# Recognising an exposed helix on HPr

How does an antibody grip a nonpolar patch that is bordered by charge? The phosphocarrier protein HPr from Bacillales posed this problem with a short helix presenting isoleucine, methionine and alanine among serines and lysines. A binder had to cover the greasy side chains while leaving their polar neighbours either water or hydrogen-bond partners.

Target sequence: MIEKKVVVGLPHGLHARPAANFVKLATTFKSEIKLVKNEKEANGKSIMGVMASAIAKGDEISLVANGVDEAEAIAALEKVLLEEE

Starting antibody Fv: VH: DVQLQESGPSLVKPSQTLSLTCSVTGDSITKGYYSWIRKFPGNRLEYMGYVNYDGPTHYNPSLKSRISITRDTSKNQYYLDLNSVTTEDTATYYCANVDLDYWGQGTLVTVSA VL: DIVLTQSPATLSVTPGNSVSLSCRASQSVLILLHWYQQKSHESPRLLIKAADERESGIPSRFSGSGSGTDFTLSINSVETEDFGMYFCQQDLYIPVTFGGGTKLEIK

Predicted complex (target, then binder):
């Protein structure tokens, strides 16, 4: 299991389009994916979970991956969270 | 173990507001994300929306501006208000977590004159 | 909205036989397709998440397969406790949507 703290760089946060892109990418990994904000966990492979987390630009969140490809998942998903829209 | 229980009236008249309560036990609602789903006669399921404590609430566009989902953290409850109901809103209403992996038992609400 | 089409609408089976239930999506939902069971007077119960991941406590006679637009729930050696409604649900596009259900009943 890898946990990595990320300060979100997305200009409008993890909303509809960036949220769908995150979920699509997360689904390509076998690892379990979680987003943690204010001690609340959201399933990174669920569009409803990601949208419900309400992650905004500048939020410090934890990206958690657990599985055989956890390192690759963290690396790829962190890039999504740091990229501008 | 988190448990969800719906409560509210079983009969509502057309044009009134349908108001339901979801009581959550076993964990604080501030630690999770919670939603409402309904099942129509004929077995059609519809995701209605979710409550978010830190950001915007999302509603199914099919409900337009008739729906409101709110919470009271001191009572560990969240609520559904559905305005201007018609007989087409007759359904069994469920509360669930946003990922839909655990559900309440459901409450049948009939809309009838 | 993503339409999930389940077939058949009703499936009659003798206990001990095996069955397959189909769910087809109007566009790709990748693997984000979940299966629920709902027996009479009960709430939906999650069986399979993400196309093929059986939930804890679900008997091994249940299995899921598929990706993209075509998904299958398989029940090997149906037991009498398995009769009821089965729904698929997609979790990639908002609003999340459900299939119309397949009723599994005794032949």
């Amino acid at each position: 299991m890898i946990e990595k703290k990320v300060v979100v760089g997305l200009p409008h946060g993890l909303h509809a389009r960036p949220a769908a892109n995150f979920v699509k990418l997360a689904t390509t990994f076998k690892s379990e994916i979680k987003l943690v904000k204010n001690e609340k966990e959201a399933n990174g492979k669920s569009i409803m979970g990601v949208m419900a987390s309400a992650i905004a630009k500048g939020d410090e969140i934890s990206l958690v991956a657990n599985g055989v490809d956890e390192a690759e998942a963290i690396a790829a998903l962190e890039k999504v969270l740091l990229e501008e829209e | 173990d988190v448990q969800l229980q719906e409560s509210g009236p079983s009969l509502v008249k057309p044009s009134q507001t349908l108001s339901l309560t979801c009581s959550v036990t076993g964990d604080s609602i501030t630690k999770g994300y919670y939603s409402w789903i309904r099942k129509f006669p004929g077995n059609r399921l519809e995701y209605m929306g979710y409550v978010n404590y830190d950001g915007p609430t999302h509603y199914n566009p099919s409900l337009k501006s008739r729906i409101s989902i709110t919470r009271d953290t001191s009572k560990n409850q969240y609520y559904l208000d559905l305005n201007s109901v018609t007989t087409e809103d007759t359904a069994t209403y469920y509360c669930a977590n946003v990922d839909l992996d655990y559900w309440g038992q459901g409450t049948l609400v009939t809309v009838s004159a | 909205d993503i339409v999930l089409t389940q077939s058949p609408a009703t499936l009659s089976v003798t206990p001990g036989n095996s069955v397959s239930l189909s769910c087809r999506a109007s566009q790709s939902v990748l693997i984000l397709l979940h299966w629920y069971q709902q027996k009479s007077h009960e709430s939906p119960r999650l069986l399979i998440k993400a196309a093929d991941e059986r939930e804890s406590g679900i008997p091994s006679r249940f299995s899921g397969s598929g990706s993209g637009t075509d998904f299958t729930l398989s029940i090997n050696s149906v037991e009498t406790e398995d009769f009821g409604m089965y729904f698929c649900q997609q979790d990639l596009y908002i609003p999340v949507t459900f299939g119309g259900g397949t009723k599994l009943e005794i032949k």

All structures and outcomes here were computed, so each verdict reflects a predicted interface and no measured affinity. The prefixes H: and L: mark the heavy and light chains, unprefixed residues belong to HPr, and numbering is sequential along each chain. Each variant was made from, and compared with, the best design so far, called the incumbent.

## The K40 edge and the polar contacts at S46

H:K31Q + H:Y33L was predicted to bind far worse than the starting design. In CDR-H1, H:K31 had only grazed K40, whereas the H:Y33 ring had rested against K40, A52 and S53. The variant could not be placed reliably on HPr. Leucine may have fitted the ring's space poorly, although neither replacement was tested alone.

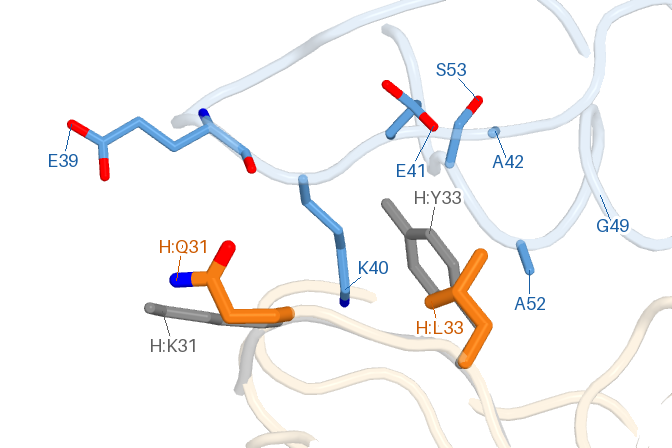
H:Y33L + H:K31Q near K40, A52 and S53, with old side chains in gray, new ones in orange and target residues in blue. Each close-up shows one of several predicted models, with close polar atoms joined by dashes; the text counts only contacts that most of the models share.

H:D54S + L:D91T also scored far below the incumbent. H:D54 had formed a salt bridge with K40, while L:D91 had hydrogen-bonded to S46 and paired its backbone with that of I47. No dependable complex emerged. Both carboxylates were gone, and threonine's branch may have crowded the close approach of the backbones.

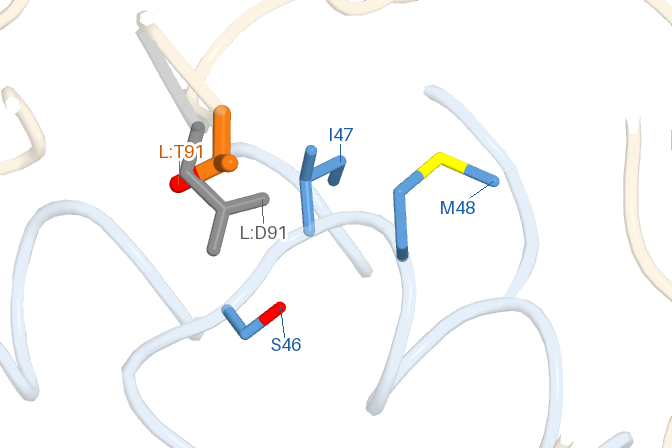
L:D91T beside S46, I47 and M48, with the variant overlaid on the incumbent's pose.

With H:D99I + L:I31R, computed binding fell steeply. H:D99 had supplied another hydrogen bond to S46, and L:I31 had leaned on T27. The new arrangement was uncertain, but an isoleucine side chain cannot make that bond, and arginine brought bulk and positive charge toward a lysine-bearing surface. Either could have contributed.

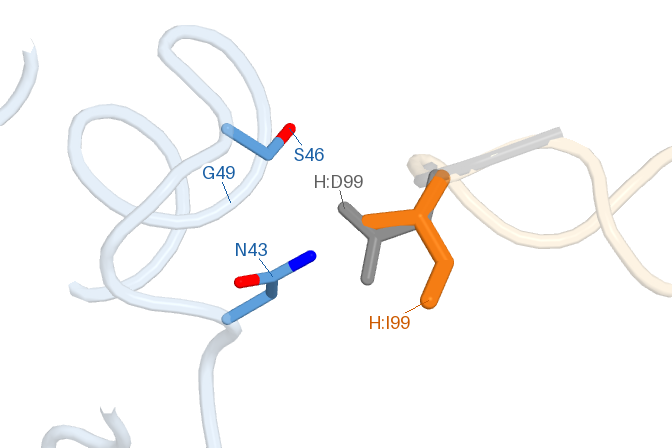
H:D99I near N43, S46 and G49, superimposed on the incumbent's pose.

## The heavy-chain loops around the helix

H:G32K scored above the starting design and became the incumbent. Glycine had brushed K40, and lysine brushed both K40 and E41, while H:N52 lost its hydrogen bond to the A52 backbone. Attraction to acidic E41 or a less flexible loop was plausible, but these faint contacts did not explain the gain.

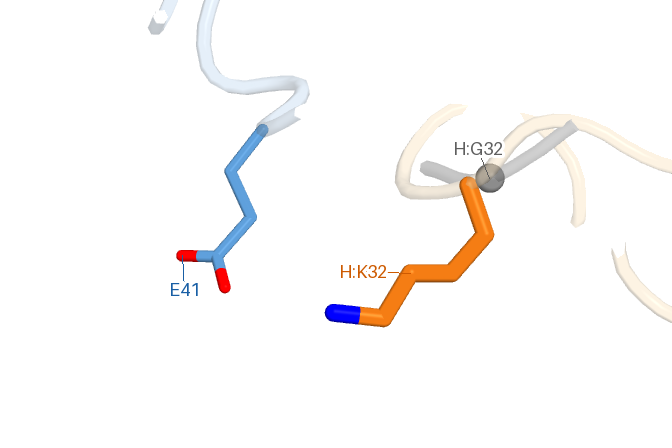
H:G32K beside the target's E41.

The predicted effect of H:I29M + H:V98I was negative. Neither side chain at H:29 contacted HPr steadily, and isoleucine at H:98 lay against M48 as valine had. Neighbouring H:D99, however, lost its hydrogen bond to S46, suggesting that one or both replacements had shifted CDR-H3.

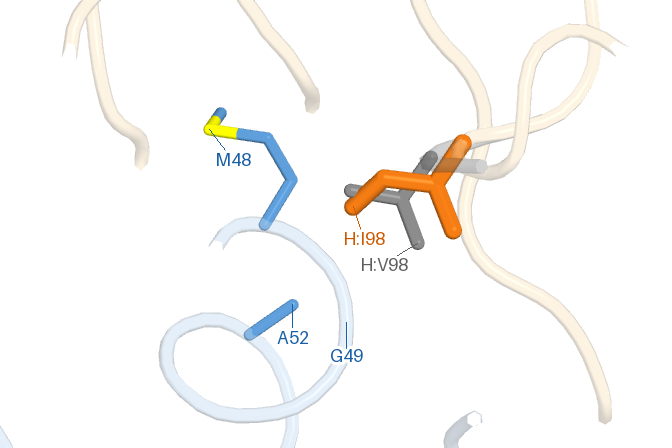
H:V98I next to M48, G49 and A52.

H:K31F + H:Y50W + H:T57L + L:D91L was much less likely to bind, by the model. H:K31 had been peripheral, and H:T57 had made no lasting contact. H:Y50, in contrast, had covered M48, M51 and A52 and hydrogen-bonded to the M51 backbone, while L:D91 had bonded to S46 and I47. Larger, less polar groups at these two sites were the likeliest cause, though the variant gave no trustworthy geometry to confirm it.

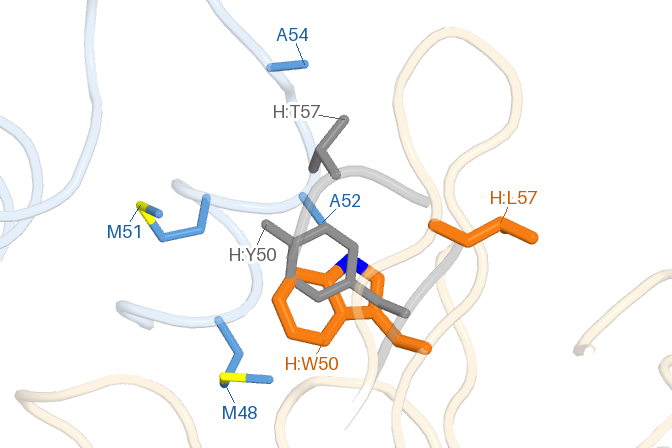
H:Y50W + H:T57L near M48, M51, A52 and A54.

Computed binding went up with H:Y33S + L:I31T, and both replacements were carried forward. Tyrosine had spanned K40, E41, A42, A52 and S53, whereas serine only just reached A52. Threonine likewise drew back from T27. Elsewhere, H:N52 regained its bond to the A52 backbone and L:D91 gained one to the M48 backbone, although H:D99 lost its bond to S46. The smaller side chains may have let the helix seat differently, in a way that leucine at H:33 had not.

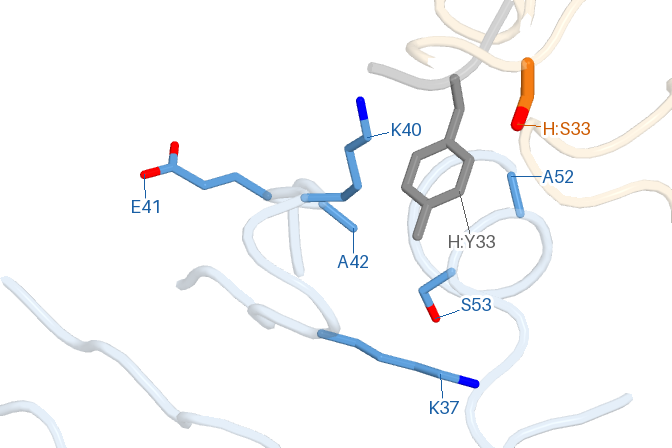
H:Y33S with K40, E41, A42, A52 and S53.

## CDR-L3 against I47 and M51

L:I94A was predicted to bind far worse than the new incumbent. Isoleucine had nestled against I47 and M51, and with alanine the model found no convincing way to dock. As a lone replacement, this tied the loss to one position, probably because a methyl group was too short to cover those nonpolar side chains.

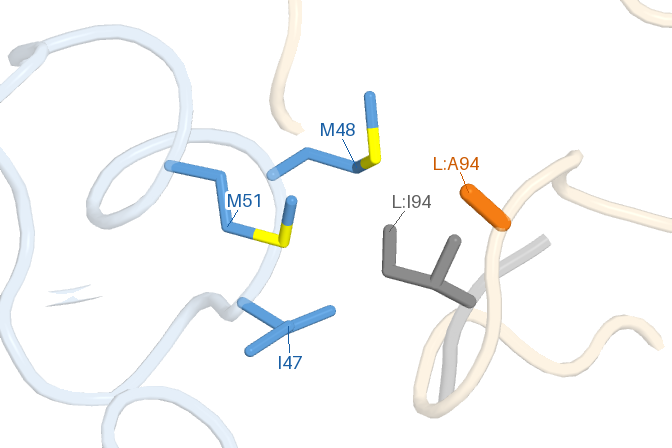
L:I94A facing I47, M48 and M51.

L:D91G + L:I94P scored about level with the incumbent and was not adopted. Proline kept the contacts with I47 and M51, its ring apparently supplying the hydrocarbon surface that alanine lacked. Glycine gave up the aspartate's hydrogen bonds and merely skimmed I47, and H:V98 lost contact with A52. In possible compensation, H:D99 bonded to S46 again, and K40 gained a salt bridge with H:D54 and a hydrogen bond with the H:T30 backbone.

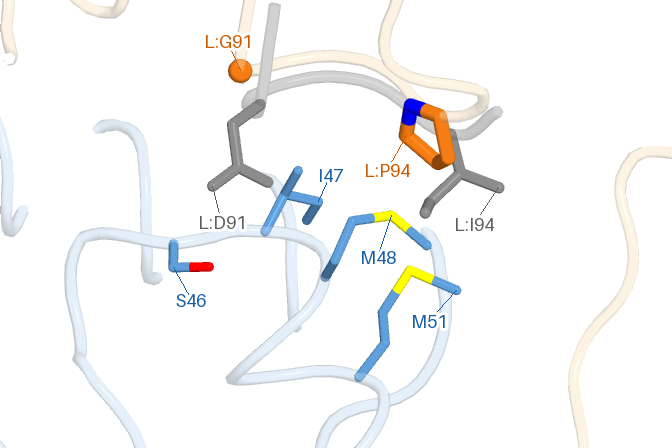
L:I94P + L:D91G alongside S46, I47, M48 and M51.

H:V98I + L:D91F had a strongly negative predicted effect. H:V98 had touched M48 and A52, and L:D91 had bonded to S46 and the backbones of I47 and M48. The variant's contacts could not be established. A phenyl ring probably crowded this polar site at the start of the helix while offering it no hydrogen bond.

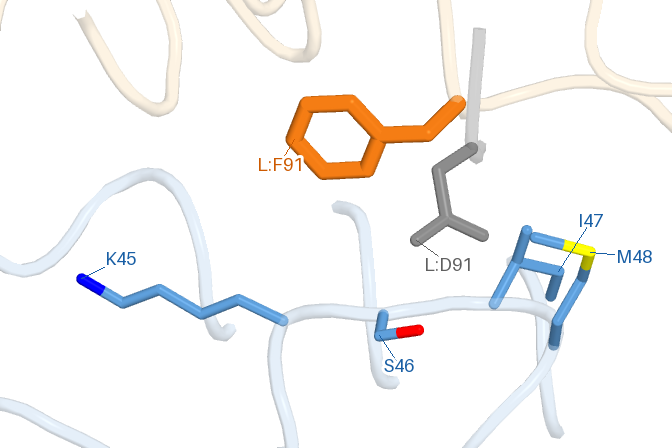
L:D91F beside K45, S46, I47 and M48.

## The lysine-bearing rim and the methionine face

H:Y53A + L:L30Y + L:Y93F + L:I94L scored far below the incumbent. H:53 still contacted K40, and leucine at L:94 still met I47 and M51. Tyrosine at L:30 kept K24 but lost T27, while phenylalanine at L:93 gave up both packing and a hydrogen bond with K24 and only grazed I47. A new salt bridge between H:D54 and K40 did not compensate. A looser hold on the rim or leucine's different shape may have mattered, but the effects could not be separated.

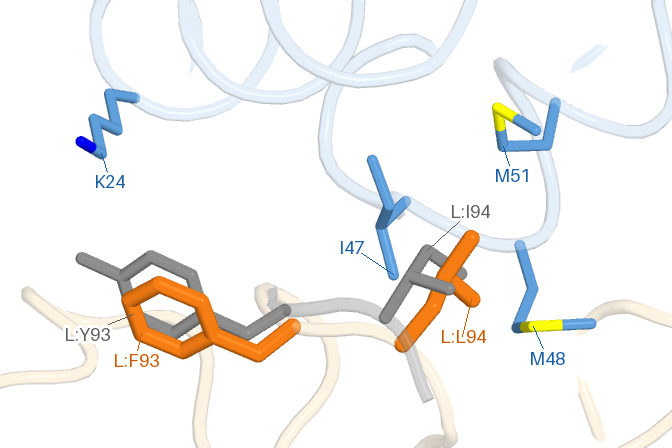
L:I94L + L:Y93F with K24, I47, M48 and M51.

For H:Y50H + L:V96A, computed binding dropped sharply. Both original side chains had pressed against M48, and the tyrosine had also engaged M51 and A52. No reliable structure resulted. Shrinking both residues, and making one more polar, probably opened the nonpolar enclosure that the two chains formed around M48.

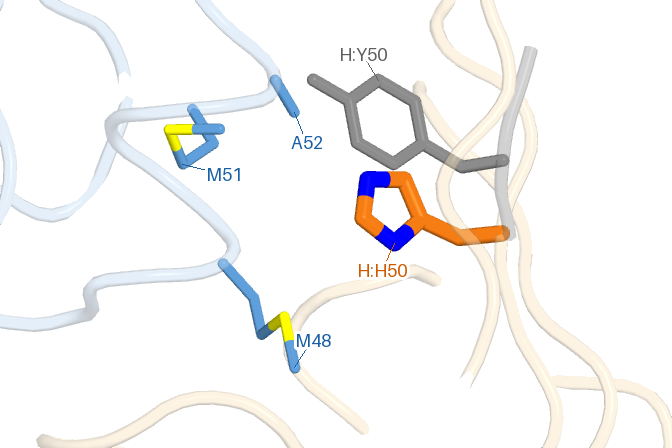
H:Y50H opposite M48, M51 and A52.

H:Y50I + H:N52W + H:V98Q + L:T31D was far less likely to bind, according to the model. The three heavy-chain residues had all contacted A52, with H:Y50 and H:N52 also bonding to the helix backbone, whereas L:T31 had scarcely met T27. The variant's placement remained unresolved. Losing those hydrogen-bonding groups, adding a bulky indole and putting an amide beside M48 were all plausible costs.

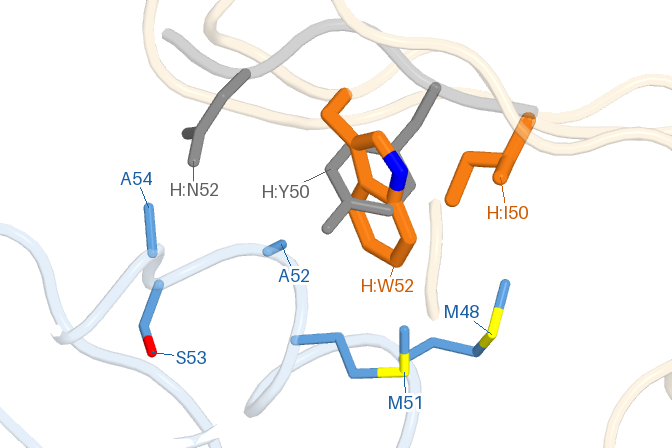
H:N52W + H:Y50I near M48, M51, A52, S53 and A54.

H:S33I + H:Y53F + L:L30Y + L:L32F was predicted to bind much worse. H:S33 had lightly touched A52, H:Y53 had lain against K40, and the two leucines had together covered K24, T27 and K45. Three positions grew larger, which may have obstructed the helix's approach, but without a credible complex no single cause could be assigned.

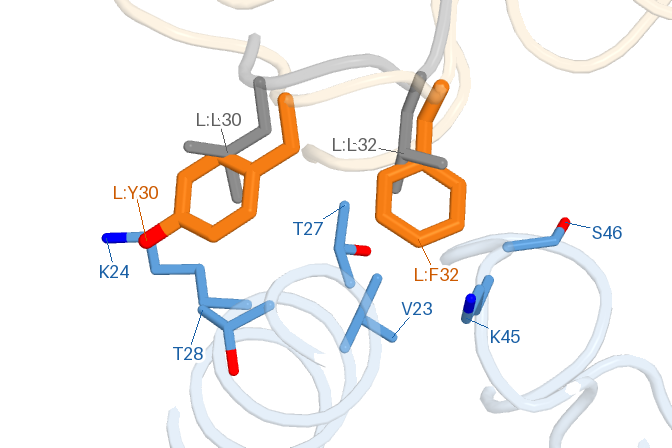
L:L32F + L:L30Y near K24, T27 and K45, with the variant laid over the incumbent's pose.

## CDR-H2 and the cleft around M48

H:D54L + H:P56Q + H:V98I + L:D91G was predicted to bind better and replaced the incumbent. H:54 and H:56, previously without steady contacts, now brushed A54. Isoleucine at H:98 added G49 to valine's contacts with M48 and A52, while glycine at L:91 again exchanged hydrogen bonds for a faint touch on I47. H:D99 recovered its bond to S46, H:Y53 reached S53, and L:I94 reached M48. Against this, H:Y50 lost its bond to the M51 backbone, L:Y93 its bond to K24, and L:L92 its contact with V23.

H:V98I had appeared in two losing variants and L:D91G in a neutral one. Glycine may have made room for the helix to settle against the larger isoleucine, but the CDR-H2 replacements could also have contributed.

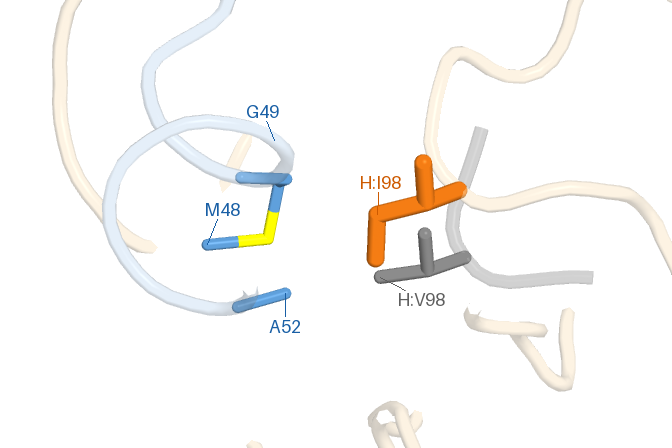
H:V98I against M48, G49 and A52.

## The whole interface

This variant was the best overall and scored far above the starting design, with a confidently modelled interface. It carried H:G32K + H:Y33S + H:D54L + H:P56Q + H:V98I + L:I31T + L:D91G.

Final design: VH: DVQLQESGPSLVKPSQTLSLTCSVTGDSITKKSYSWIRKFPGNRLEYMGYVNYLGQTHYNPSLKSRISITRDTSKNQYYLDLNSVTTEDTATYYCANIDLDYWGQGTLVTVSA VL: DIVLTQSPATLSVTPGNSVSLSCRASQSVLTLLHWYQQKSHESPRLLIKAADERESGIPSRFSGSGSGTDFTLSINSVETEDFGMYFCQQGLYIPVTFGGGTKLEIK

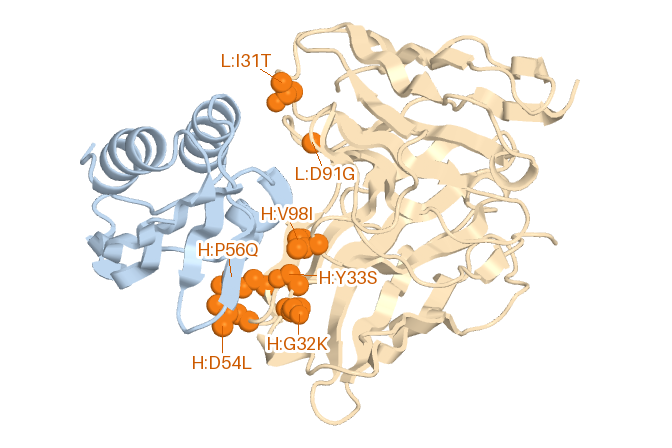
The final complex, with HPr in pale blue, the antibody in pale orange and side chains that differ from the start as orange spheres.

The predictions favored a fitted nonpolar enclosure for I47, M48, M51 and A52, built from aromatic H:Y47 and H:Y50 and aliphatic H:I98, L:I94 and L:V96. The clearest evidence concerned L:94, which needed more hydrocarbon than alanine offered. Around this core, H:N52 and H:Y53 hydrogen-bonded to the target backbone and H:D99 to S46, while L:L30, L:L32, L:L92 and L:Y93 covered the rim at K24, T27 and K45.

The predictions also favored lysine at H:32 and, within combined replacements, serine at H:33, threonine at L:31 and glycine at L:91, where aspartate was workable too. They argued against threonine, leucine or phenylalanine at L:91, branched hydrocarbons at H:33, replacing H:Y50 and enlarging CDR-L1 residues, though each was tested only alongside other changes. A salt bridge to K40 was dispensable. What the model favored at this site was close cover for the methionines, polar partners along the helix and enough room for that helix to settle.